A phenylalanine on a strand near the C-terminus was the most distinctive residue of the site, an aromatic ring that came directly after a charged glutamate in the chain. It belonged to the target, the Fe-S cluster assembly protein HesB from Nocardioides plantarum.

Target sequence: MLTLTENASTIVRDITAQPEHTETAGLRIAADGDPSSFTIAPVTGAEPADLVVEQAGATVFLDEGAAEVLDDKILDAAIDDQGRVEFALAHQA

The binder was a nanobody, numbered here sequentially along its chain rather than by an antibody convention.

Starting sequence: EVQLLESGGGLVQAGDSLRLSCAASGRTSSIRTMGWFRQAPGKEREFVAAIKLSKDDPYYADSVKGRFTISRDNAKNTVYLQMNSLKPEDTAIYYCAADTAIRLGIPYRESDYNYWGQGTQVTVSS

In silico complex, binder last:
């Protein structure tokens, strides 16, 4: 199962807590048929077949392809010097 | 609201080098990855190279690794494709593209890119 670093959990909470988001909001990671590139966006809720990952108050939705590929990964995140969010993966030990 | 303008195409001989440029204008702060695709006559448009702007992190198609170099100039919102050791097989229209999505990994598919230039012709004669 995908896990999040403390930085990732904090950033996911922050970007999904925007006023226009609902209590069912989360960060959706989707493969869309390409296991080498995943789109990431805040959404108002999961799609029917999404895997839901909740950790430290952060909610992440994974489409079927992302769930399979990211099962043994750690999601990390950081803010760059222009204030933009960047995500990265590491392998679970 | 992002405009891309390619330049630097032309006619060269096999073994020559050519440098393509792509100048971005408009809402350039939204761009996360810039890339180059190419389309040879009678073929589908294919990925050539891309660079993630946050880390200047370049990626290449296998067919061009070691010969092509993608780079950028932040001050000018410009991305370059240095093409060395050109072959007749490299003959194509080269398109600059920009992706504004937040992603894990590199957007290799043409459908991943939101904005496109009009293309510049590169012709490599034998």
């Amino acid at each position: 199962m995908l896990t999040l670093t403390e930085n990732a959990s904090t950033i996911v909470r922050d970007i999904t807590a925007q006023p226009e988001h609902t209590e069912t909001a989360g960060l959706r990671i989707a493969a869309d048929g390409d296991p080498s590139s995943f789109t990431i966006a805040p959404v108002t809720g999961a799609e029917p077949a999404d895997l839901v990952v909740e950790q430290a108050g952060a909610t992440v939705f994974l489409d079927e392809g992302a769930a399979e590929v990211l099962d043994d990964k750690i999601l990390d995140a950081a803010i760059d010097d222009q204030g933009r969010v960047e995500f990265a993966l590491a392998h679970q030990a | 609201e992002v405009q891309l303008l390619e330049s630097g195409g032309g006619l060269v001989q096999a073994g020559d080098s050519l440098r393509l440029s792509c100048a971005a204008s408009g809402r350039t702060s939204s761009i996360r990855t810039m890339g180059w695709f190419r389309q040879a006559p009678g073929k589908e448009r294919e990925f050539v190279a891309a660079i993630k702007l946050s880390k200047d992190d370049p990626y290449y198609a296998d067919s061009v690794k070691g010969r092509f170099t993608i780079s950028r100039d932040n001050a000018k919102n410009t991305v370059y494709l240095q093409m060395n050791s050109l072959k007749p097989e490299d003959t194509a229209i080269y398109y600059c593209a920009a992706d504004t999505a937040i992603r894990l990994g590199i957007p290799y598919r043409e459908s991943d890119y939101n904005y496109w230039g009009q293309g510049t012709q590169v012709t490599v004669s034998s």

All structures and binding effects were model predictions, and experiments might show otherwise. Each mutant was made from the baseline, the best design so far, and compared with it. The starting nanobody could not be placed reliably on the target.

## Mutant 1: I102W

Once I102W was in CDR3, predicted affinity was higher, and this mutant became the baseline. With isoleucine there had been no dependable binding mode. Trp102 settled against target Ile15, Ile40, Val85 and Phe87, paired its backbone with that of Ile40, and hydrogen-bonded to the backbone of Val85. An indole offers a broad nonpolar face together with a hydrogen-bond donor, a combination that probably anchored the loop.

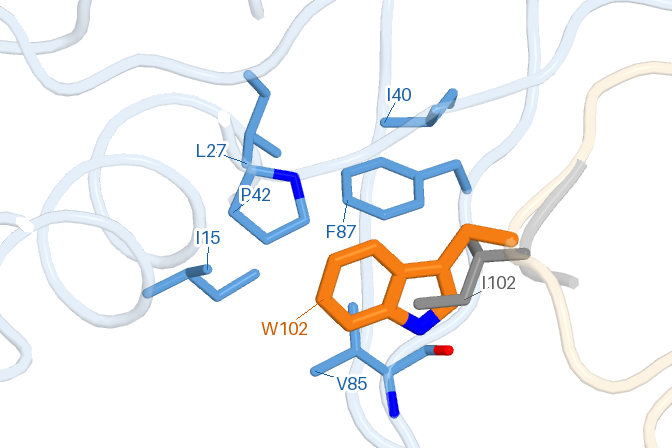
The I102W mutation, with the old side chain in gray, the new one in orange, and target residues including Ile15, Ile40, Val85 and Phe87 in blue. Dashes in these pictures mark polar contacts in a single prediction; the description keeps to bonds found in a majority of the models.

## Mutant 2: G105Y

On the matter of G105Y in CDR3, predicted binding suffered severely. Gly105 had only grazed target Ser36 and Ser37, yet tyrosine left no reliable complex to inspect. Glycine fits tight spaces and allows unusual backbone angles, and the loop may have needed either property.

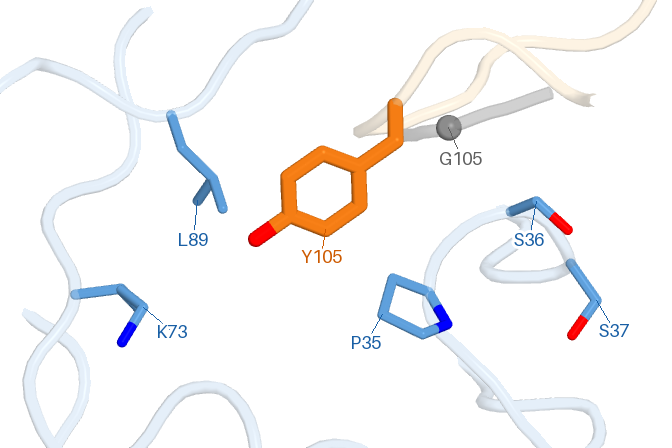
The G105Y mutation with target Pro35, Ser36, Ser37, Lys73 and Leu89.

## Mutant 3: L104F

What the CDR3 mutation L104F did to modelled binding was reduce it sharply. Leu104 had made a backbone hydrogen bond with target Phe38 and nestled among Phe38, Ile40, Leu75, Phe87, Ala88 and Leu89. With phenylalanine, the nanobody's placement became uncertain. Both side chains are hydrophobic, so the larger, rigid ring was the likely problem.

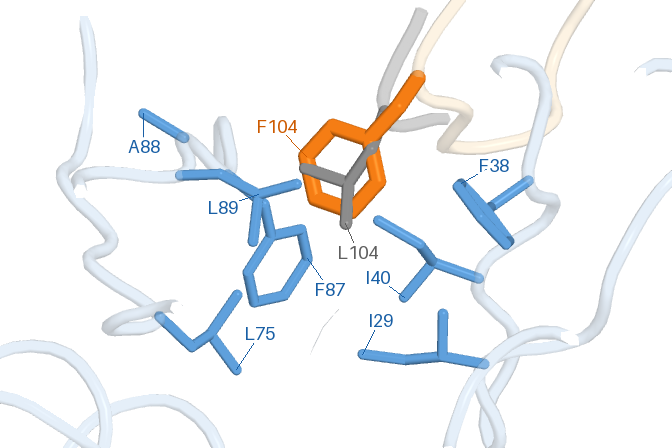
The L104F mutation among target residues including Phe38, Ile40, Leu75 and Phe87.

## Mutant 4: R103F

Once R103F was in CDR3, expected affinity was far lower. Arg103 had rested against target Thr39, whereas the mutant had no trustworthy binding mode. That contact alone hardly explained the loss, though an acidic target might well prefer a flexible, positive side chain to a neutral ring.

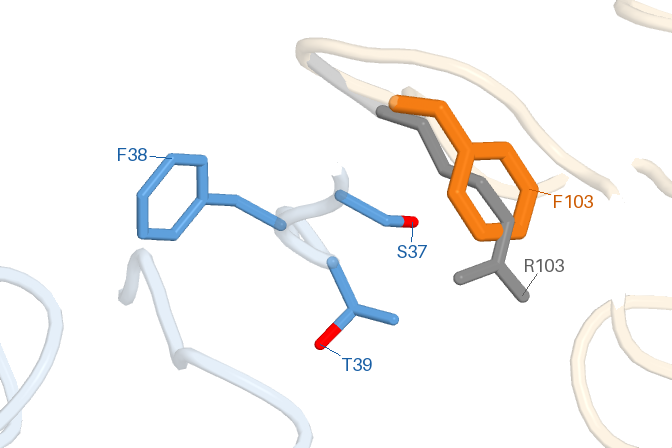
The R103F mutation beside target Ser37, Phe38 and Thr39.

## Mutant 5: R32N

As for R32N in CDR1, predicted binding improved, and the mutation joined the baseline. Binder Arg32 had brushed target Arg84, Val85 and Glu86, and asparagine still brushed the first two. Larger changes lay in CDR2, where Leu53, Ser54 and Lys55 gained contact with target Arg84, Asp80 and Glu86, respectively. A smaller, neutral residue perhaps let that loop approach, outweighing a salt bridge lost between binder Arg109 and target Asp34.

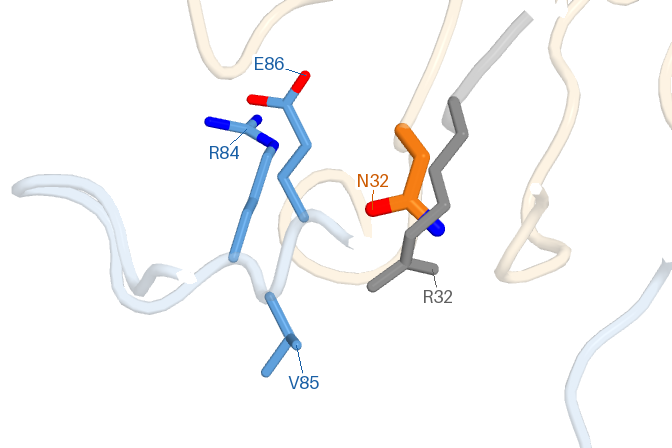
The R32N mutation near target Arg84, Val85 and Glu86.

## Mutant 6: R103Y

Relative to the baseline, R103Y in CDR3 greatly reduced computed binding. In this baseline Arg103 formed a salt bridge with target Asp32, and with tyrosine no credible complex emerged. A hydroxyl could not supply a charge, so both aromatic replacements suggested a need for arginine's charge or flexibility.

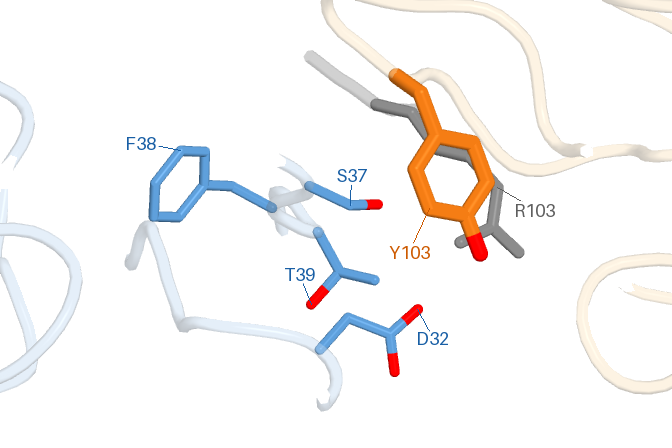
The R103Y mutant laid onto the earlier design's pose, with target Asp32, Ser37, Phe38 and Thr39.

## Mutant 7: S54A

Once S54A was in CDR2, modelled affinity was higher, and the mutation was carried forward. Ser54 had touched target Asp80 and Glu86 and hydrogen-bonded to the latter. Ala54 gave up that bond and lay against target Arg84 and Glu86, while binder Lys55 gained contact with target Ala78 and a backbone hydrogen bond to Glu86. Better seating of the loop apparently mattered more than serine's own hydrogen bond.

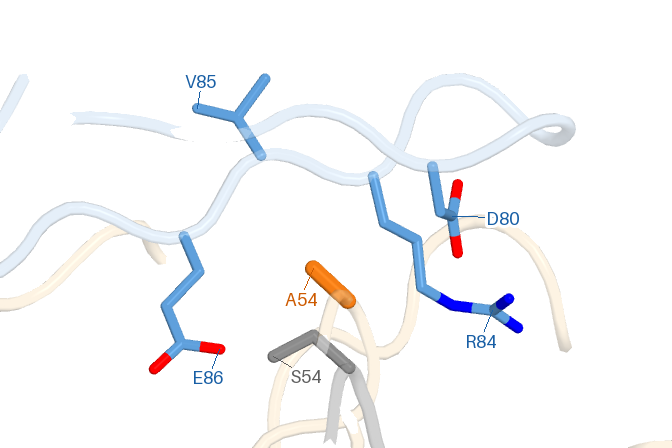
The S54A mutation with target Asp80, Arg84, Val85 and Glu86.

## Mutant 8: L104F

When L104F was tried in CDR3 of the updated baseline, predicted binding suffered heavily. This time the complex could be inspected, and phenylalanine reached the same hydrophobic residues as leucine. However, the backbone hydrogen bond with target Phe38 was gone, and binder Lys52, Ala54 and Lys55 lost their packing against target Glu86, Arg84 and Ala78, respectively. The ring seemed to fit only by displacing other parts of the interface.

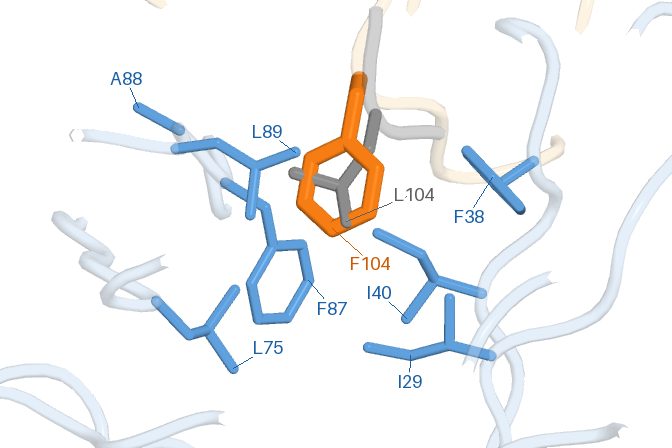
The L104F mutation with target residues including Ile29, Phe38, Phe87 and Leu89.

## Mutant 9: K55N

What K55N in CDR2 did to expected binding was reduce it. Lys55 had lain along target Ala78 and Glu86, with a backbone hydrogen bond to the glutamate, whereas Asn55 merely skimmed Glu86. Binder Lys52 gained a salt bridge with that glutamate, but this apparently did not make up for the shorter, uncharged side chain at position 55.

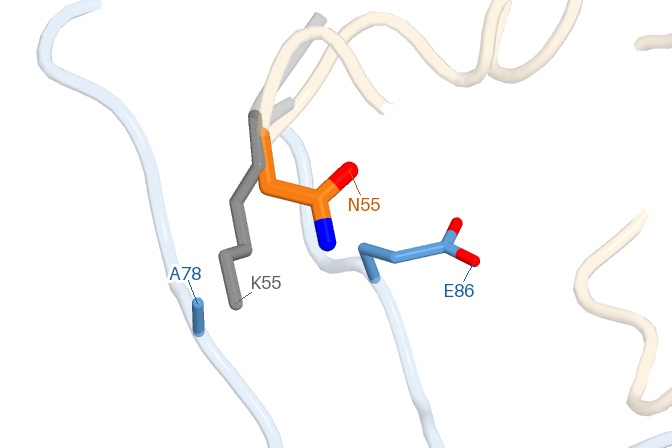
The K55N mutation beside target Ala78 and Glu86.

## Mutant 10: R109D

Once R109D was in CDR3, computed affinity was lower. Arg109 had leaned on target Asp32 and formed a salt bridge with it, while aspartate made no lasting contact. Binder Asp112 now sat near target Asp34 instead of Asp32, and binder Lys55 lost some of its hold. Reversing the charge plausibly removed an attraction to this acidic target loop.

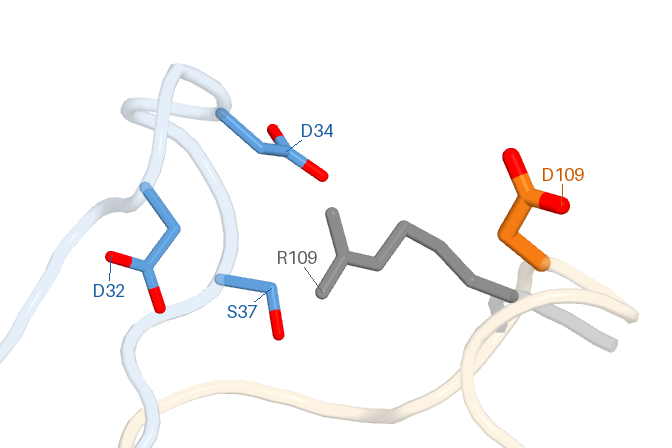
The R109D mutation with target Asp32, Asp34 and Ser37.

## Mutant 11: R109S

On the matter of R109S, predicted binding suffered. Serine at this CDR3 position also lost the salt bridge with target Asp32 and found no stable partner. Binder Lys55 again lost its contact with target Ala78 and its hydrogen bond to Glu86. Since a neutral residue cost binding too, the missing arginine explained both mutants better than added repulsion did.

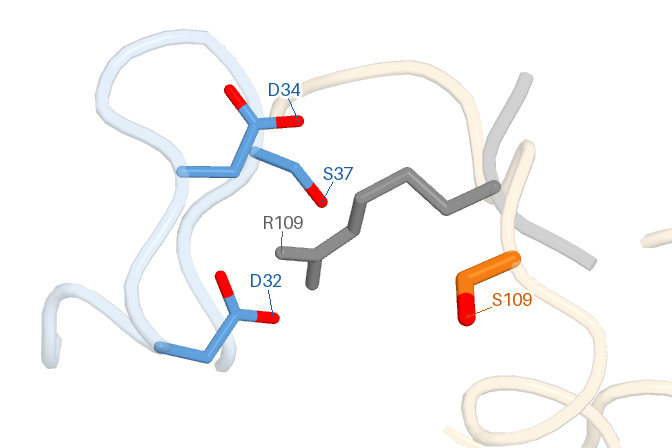
The R109S mutation with target Asp32, Asp34 and Ser37.

## Mutant 12: L104I

What L104I in CDR3 did to modelled binding was improve it, giving a new baseline. Isoleucine kept the backbone hydrogen bond with target Phe38 and the packing against Phe38, Ile40, Phe87 and Leu89, but let go of target Ile29, Leu75 and Ala88. Next door, binder Arg103 regained contact with target Thr39. The different branching may have seated this loop better, even though the side chain touched less of the target.

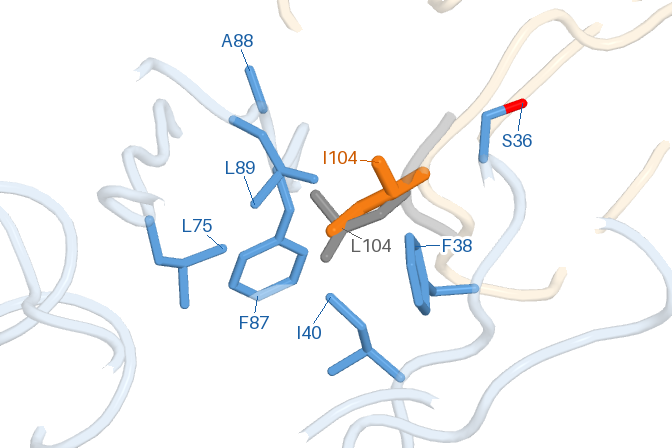
The L104I mutation among target residues including Phe38, Ile40, Phe87 and Leu89.

## Mutant 13: K52N

Once K52N was in CDR2, predicted affinity was much lower. Lys52 had rested on target Glu86, but asparagine held no persistent contact. Binder Ala54 also came away from target Val85, and binder Lys55 from target Ala78. A long, positive side chain beside the glutamate probably helped position the whole loop.

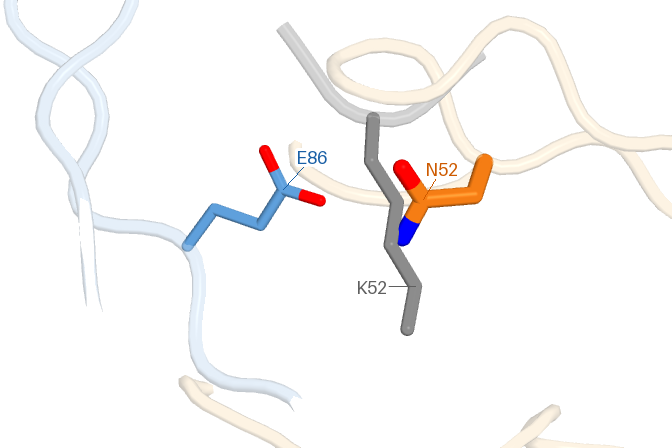
The K52N mutation beside target Glu86.

## Mutant 14: Y108F

In the case of Y108F in CDR3, computed binding suffered badly. Tyr108 had only grazed target Asp34, and phenylalanine grazed target Ser36 instead. Binder Ile104 gained contact with target Ile29 and Leu75, while CDR2 lost packing against target Ala78, Arg84 and Val85. The faint local contacts did not explain so large a loss, although the hydroxyl may have supported the shape of CDR3.

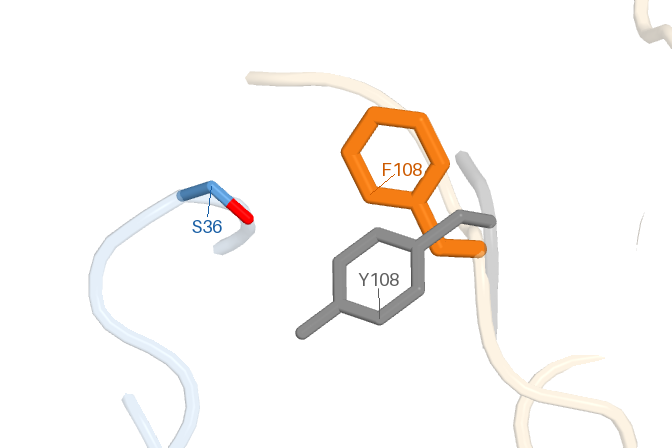
The Y108F mutation near target Ser36, with the old binder laid onto the new pose.

## Mutant 15: Y59F

What Y59F in CDR2 did to predicted binding was essentially nothing, and the baseline stayed as it was. Tyr59 had made glancing contact with target Glu86, which phenylalanine did not maintain. This hydroxyl appeared dispensable, in contrast to the one on binder Tyr108.

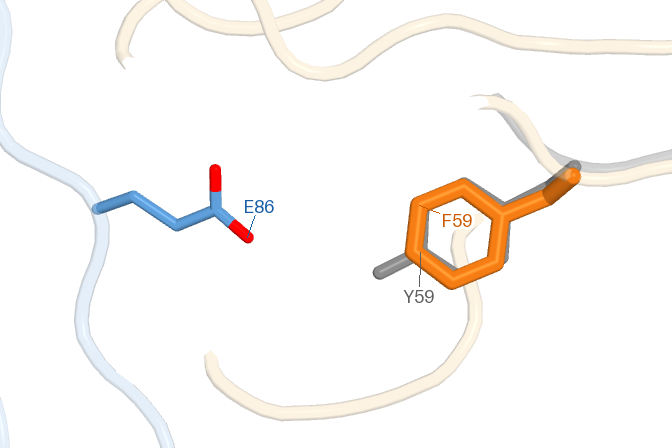
The Y59F mutation near target Glu86.

## Mutant 16: D112Y

Once D112Y was in CDR3, expected affinity was lower. Locally the exchange looked attractive, since it removed a negative charge near target Asp32 and added a hydrogen bond to target Ser37. Binder Arg103 also traded packing against target Thr39 for a hydrogen bond. However, binder Lys55 lost its packing against target Glu86, and binder Arg109 its hydrogen bond to the backbone of target Asp32. Accommodating the ring may have cost more than it gained.

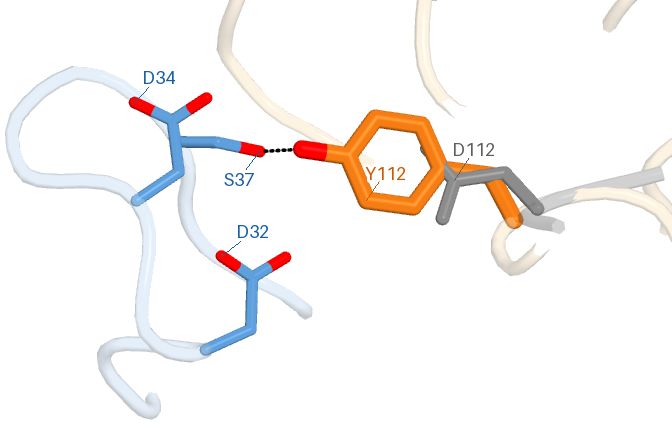
The D112Y mutation with target Asp32, Asp34 and Ser37.

## Mutant 17: S29Y, N32Y, Y59P and I104M

With S29Y and N32Y in CDR1, Y59P in CDR2 and I104M in CDR3, modelled binding suffered severely. The two CDR1 residues had lightly touched the target around Arg84, binder Tyr59 had brushed target Glu86, and binder Ile104 had filled the hydrophobic patch by target Phe38. The mutant could not be placed with confidence. Added bulk, proline's restricted backbone or methionine's flexibility could each have contributed, but none was isolated.

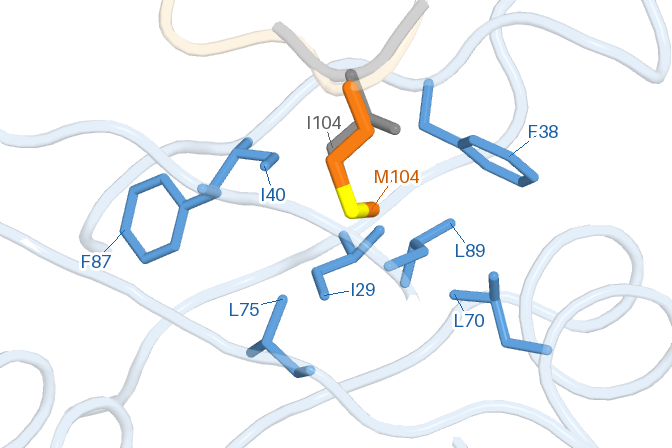
The I104M mutation with target residues including Phe38, Ile40, Leu70 and Phe87.

## Mutant 18: L53I, A54F, D57N and D112E

Together, L53I, A54F and D57N in CDR2 and D112E in CDR3 greatly reduced predicted binding. Ile53 kept leucine's contact with target Arg84. Phe54 stayed on target Glu86 but left Arg84 and Val85 for Ala78, Ile79 and Asp80. Asn57 lost aspartate's contact with target Glu86, and Glu112 hydrogen-bonded to target Ser37 where aspartate had sat near Asp32. Binder Lys52 and Lys55 both lost their packing, which suggested a dislodged CDR2, though no single mutation could be blamed.

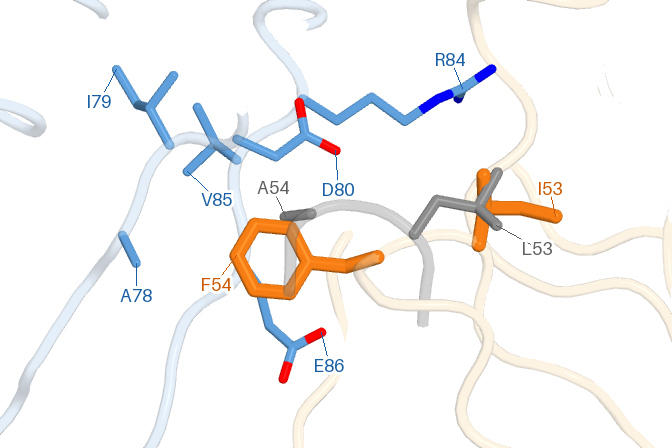
The A54F and L53I mutations with target residues including Ala78, Asp80, Arg84 and Glu86.

## Mutant 19: Y59F, I104L, I106P and D112Q

Once Y59F was in CDR2 and I104L, I106P and D112Q were in CDR3, predicted affinity was higher, and all four were kept. Phe59 lost a faint contact with target Glu86. Leu104 retained the backbone bond with target Phe38, leaving Ile40 and reaching Leu70, Leu75 and Ala88. Pro106 brushed target Ser36 and Ser37, where isoleucine had made no regular contact, and Gln112 brushed target Asp32 and Ser37 without aspartate's negative charge.

In the binder's framework, Lys76 gained a salt bridge with target Asp80 and contact with Arg84, while binder Arg72 no longer sat near that arginine. Proline may have stiffened the loop and glutamine eased repulsion, but the gain belonged to the combination. Tested singly, Y59F had been neutral and leucine had fared worse than isoleucine.

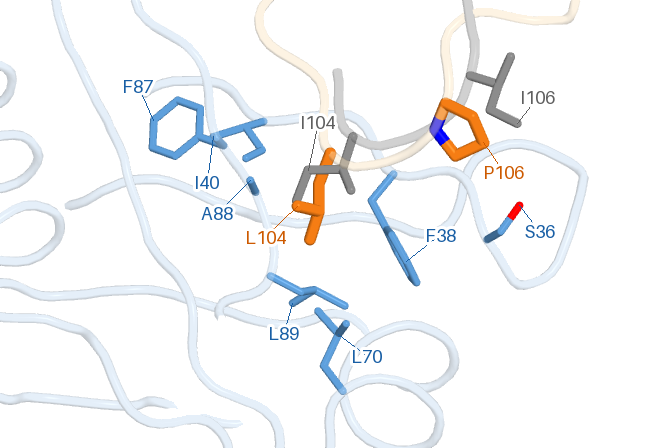
The I104L and I106P mutations with target residues including Ser36, Phe38, Leu70 and Leu89.

## What the predictions favored

Mutant 19 was the best design overall, with far better predicted binding than the start and a confidently modelled interface. It carried R32N, S54A, Y59F, I102W, I106P and D112Q, with position 104 back at its original leucine.

Final sequence: EVQLLESGGGLVQAGDSLRLSCAASGRTSSINTMGWFRQAPGKEREFVAAIKLAKDDPFYADSVKGRFTISRDNAKNTVYLQMNSLKPEDTAIYYCAADTAWRLGPPYRESQYNYWGQGTQVTVSS

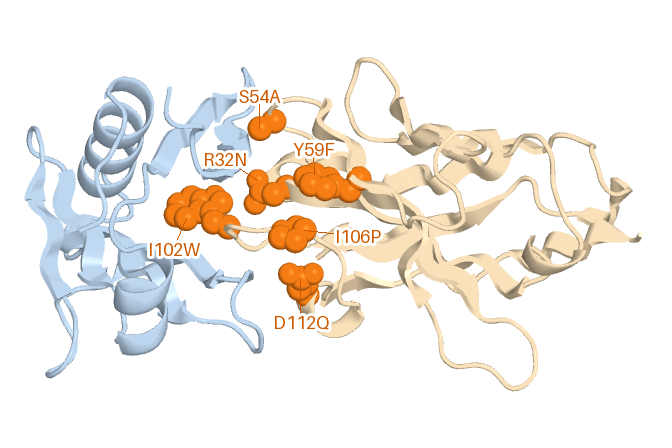
The whole final complex, with the target in pale blue, the binder in pale orange and the side chains that differ from the start as orange spheres.

Above all, the predictions favored two hydrophobic CDR3 anchors against target Phe87, with their backbones hydrogen-bonded to target Ile40 and Phe38. Binder position 102 suited tryptophan, while position 104 suited leucine or isoleucine. Beside them, binder Arg103 and Arg109 supplied long, positive side chains for the target loop bearing Asp32 and Asp34.

Along the target strand from Arg84 to Glu86, the favored binder had a compact, neutral Asn32, a small Ala54, and lysines at positions 52 and 55 against the glutamate. Binder Gly105 and Tyr108 were worth keeping despite their scant contacts, while Pro106 and Gln112 had support only in combination.

The predictions argued against aromatic rings at binder positions 103, 104, 105 and 112, against removing the hydroxyl of Tyr108, and against exchanging the lysines and arginines that faced the target's acidic residues for short neutral or acidic side chains.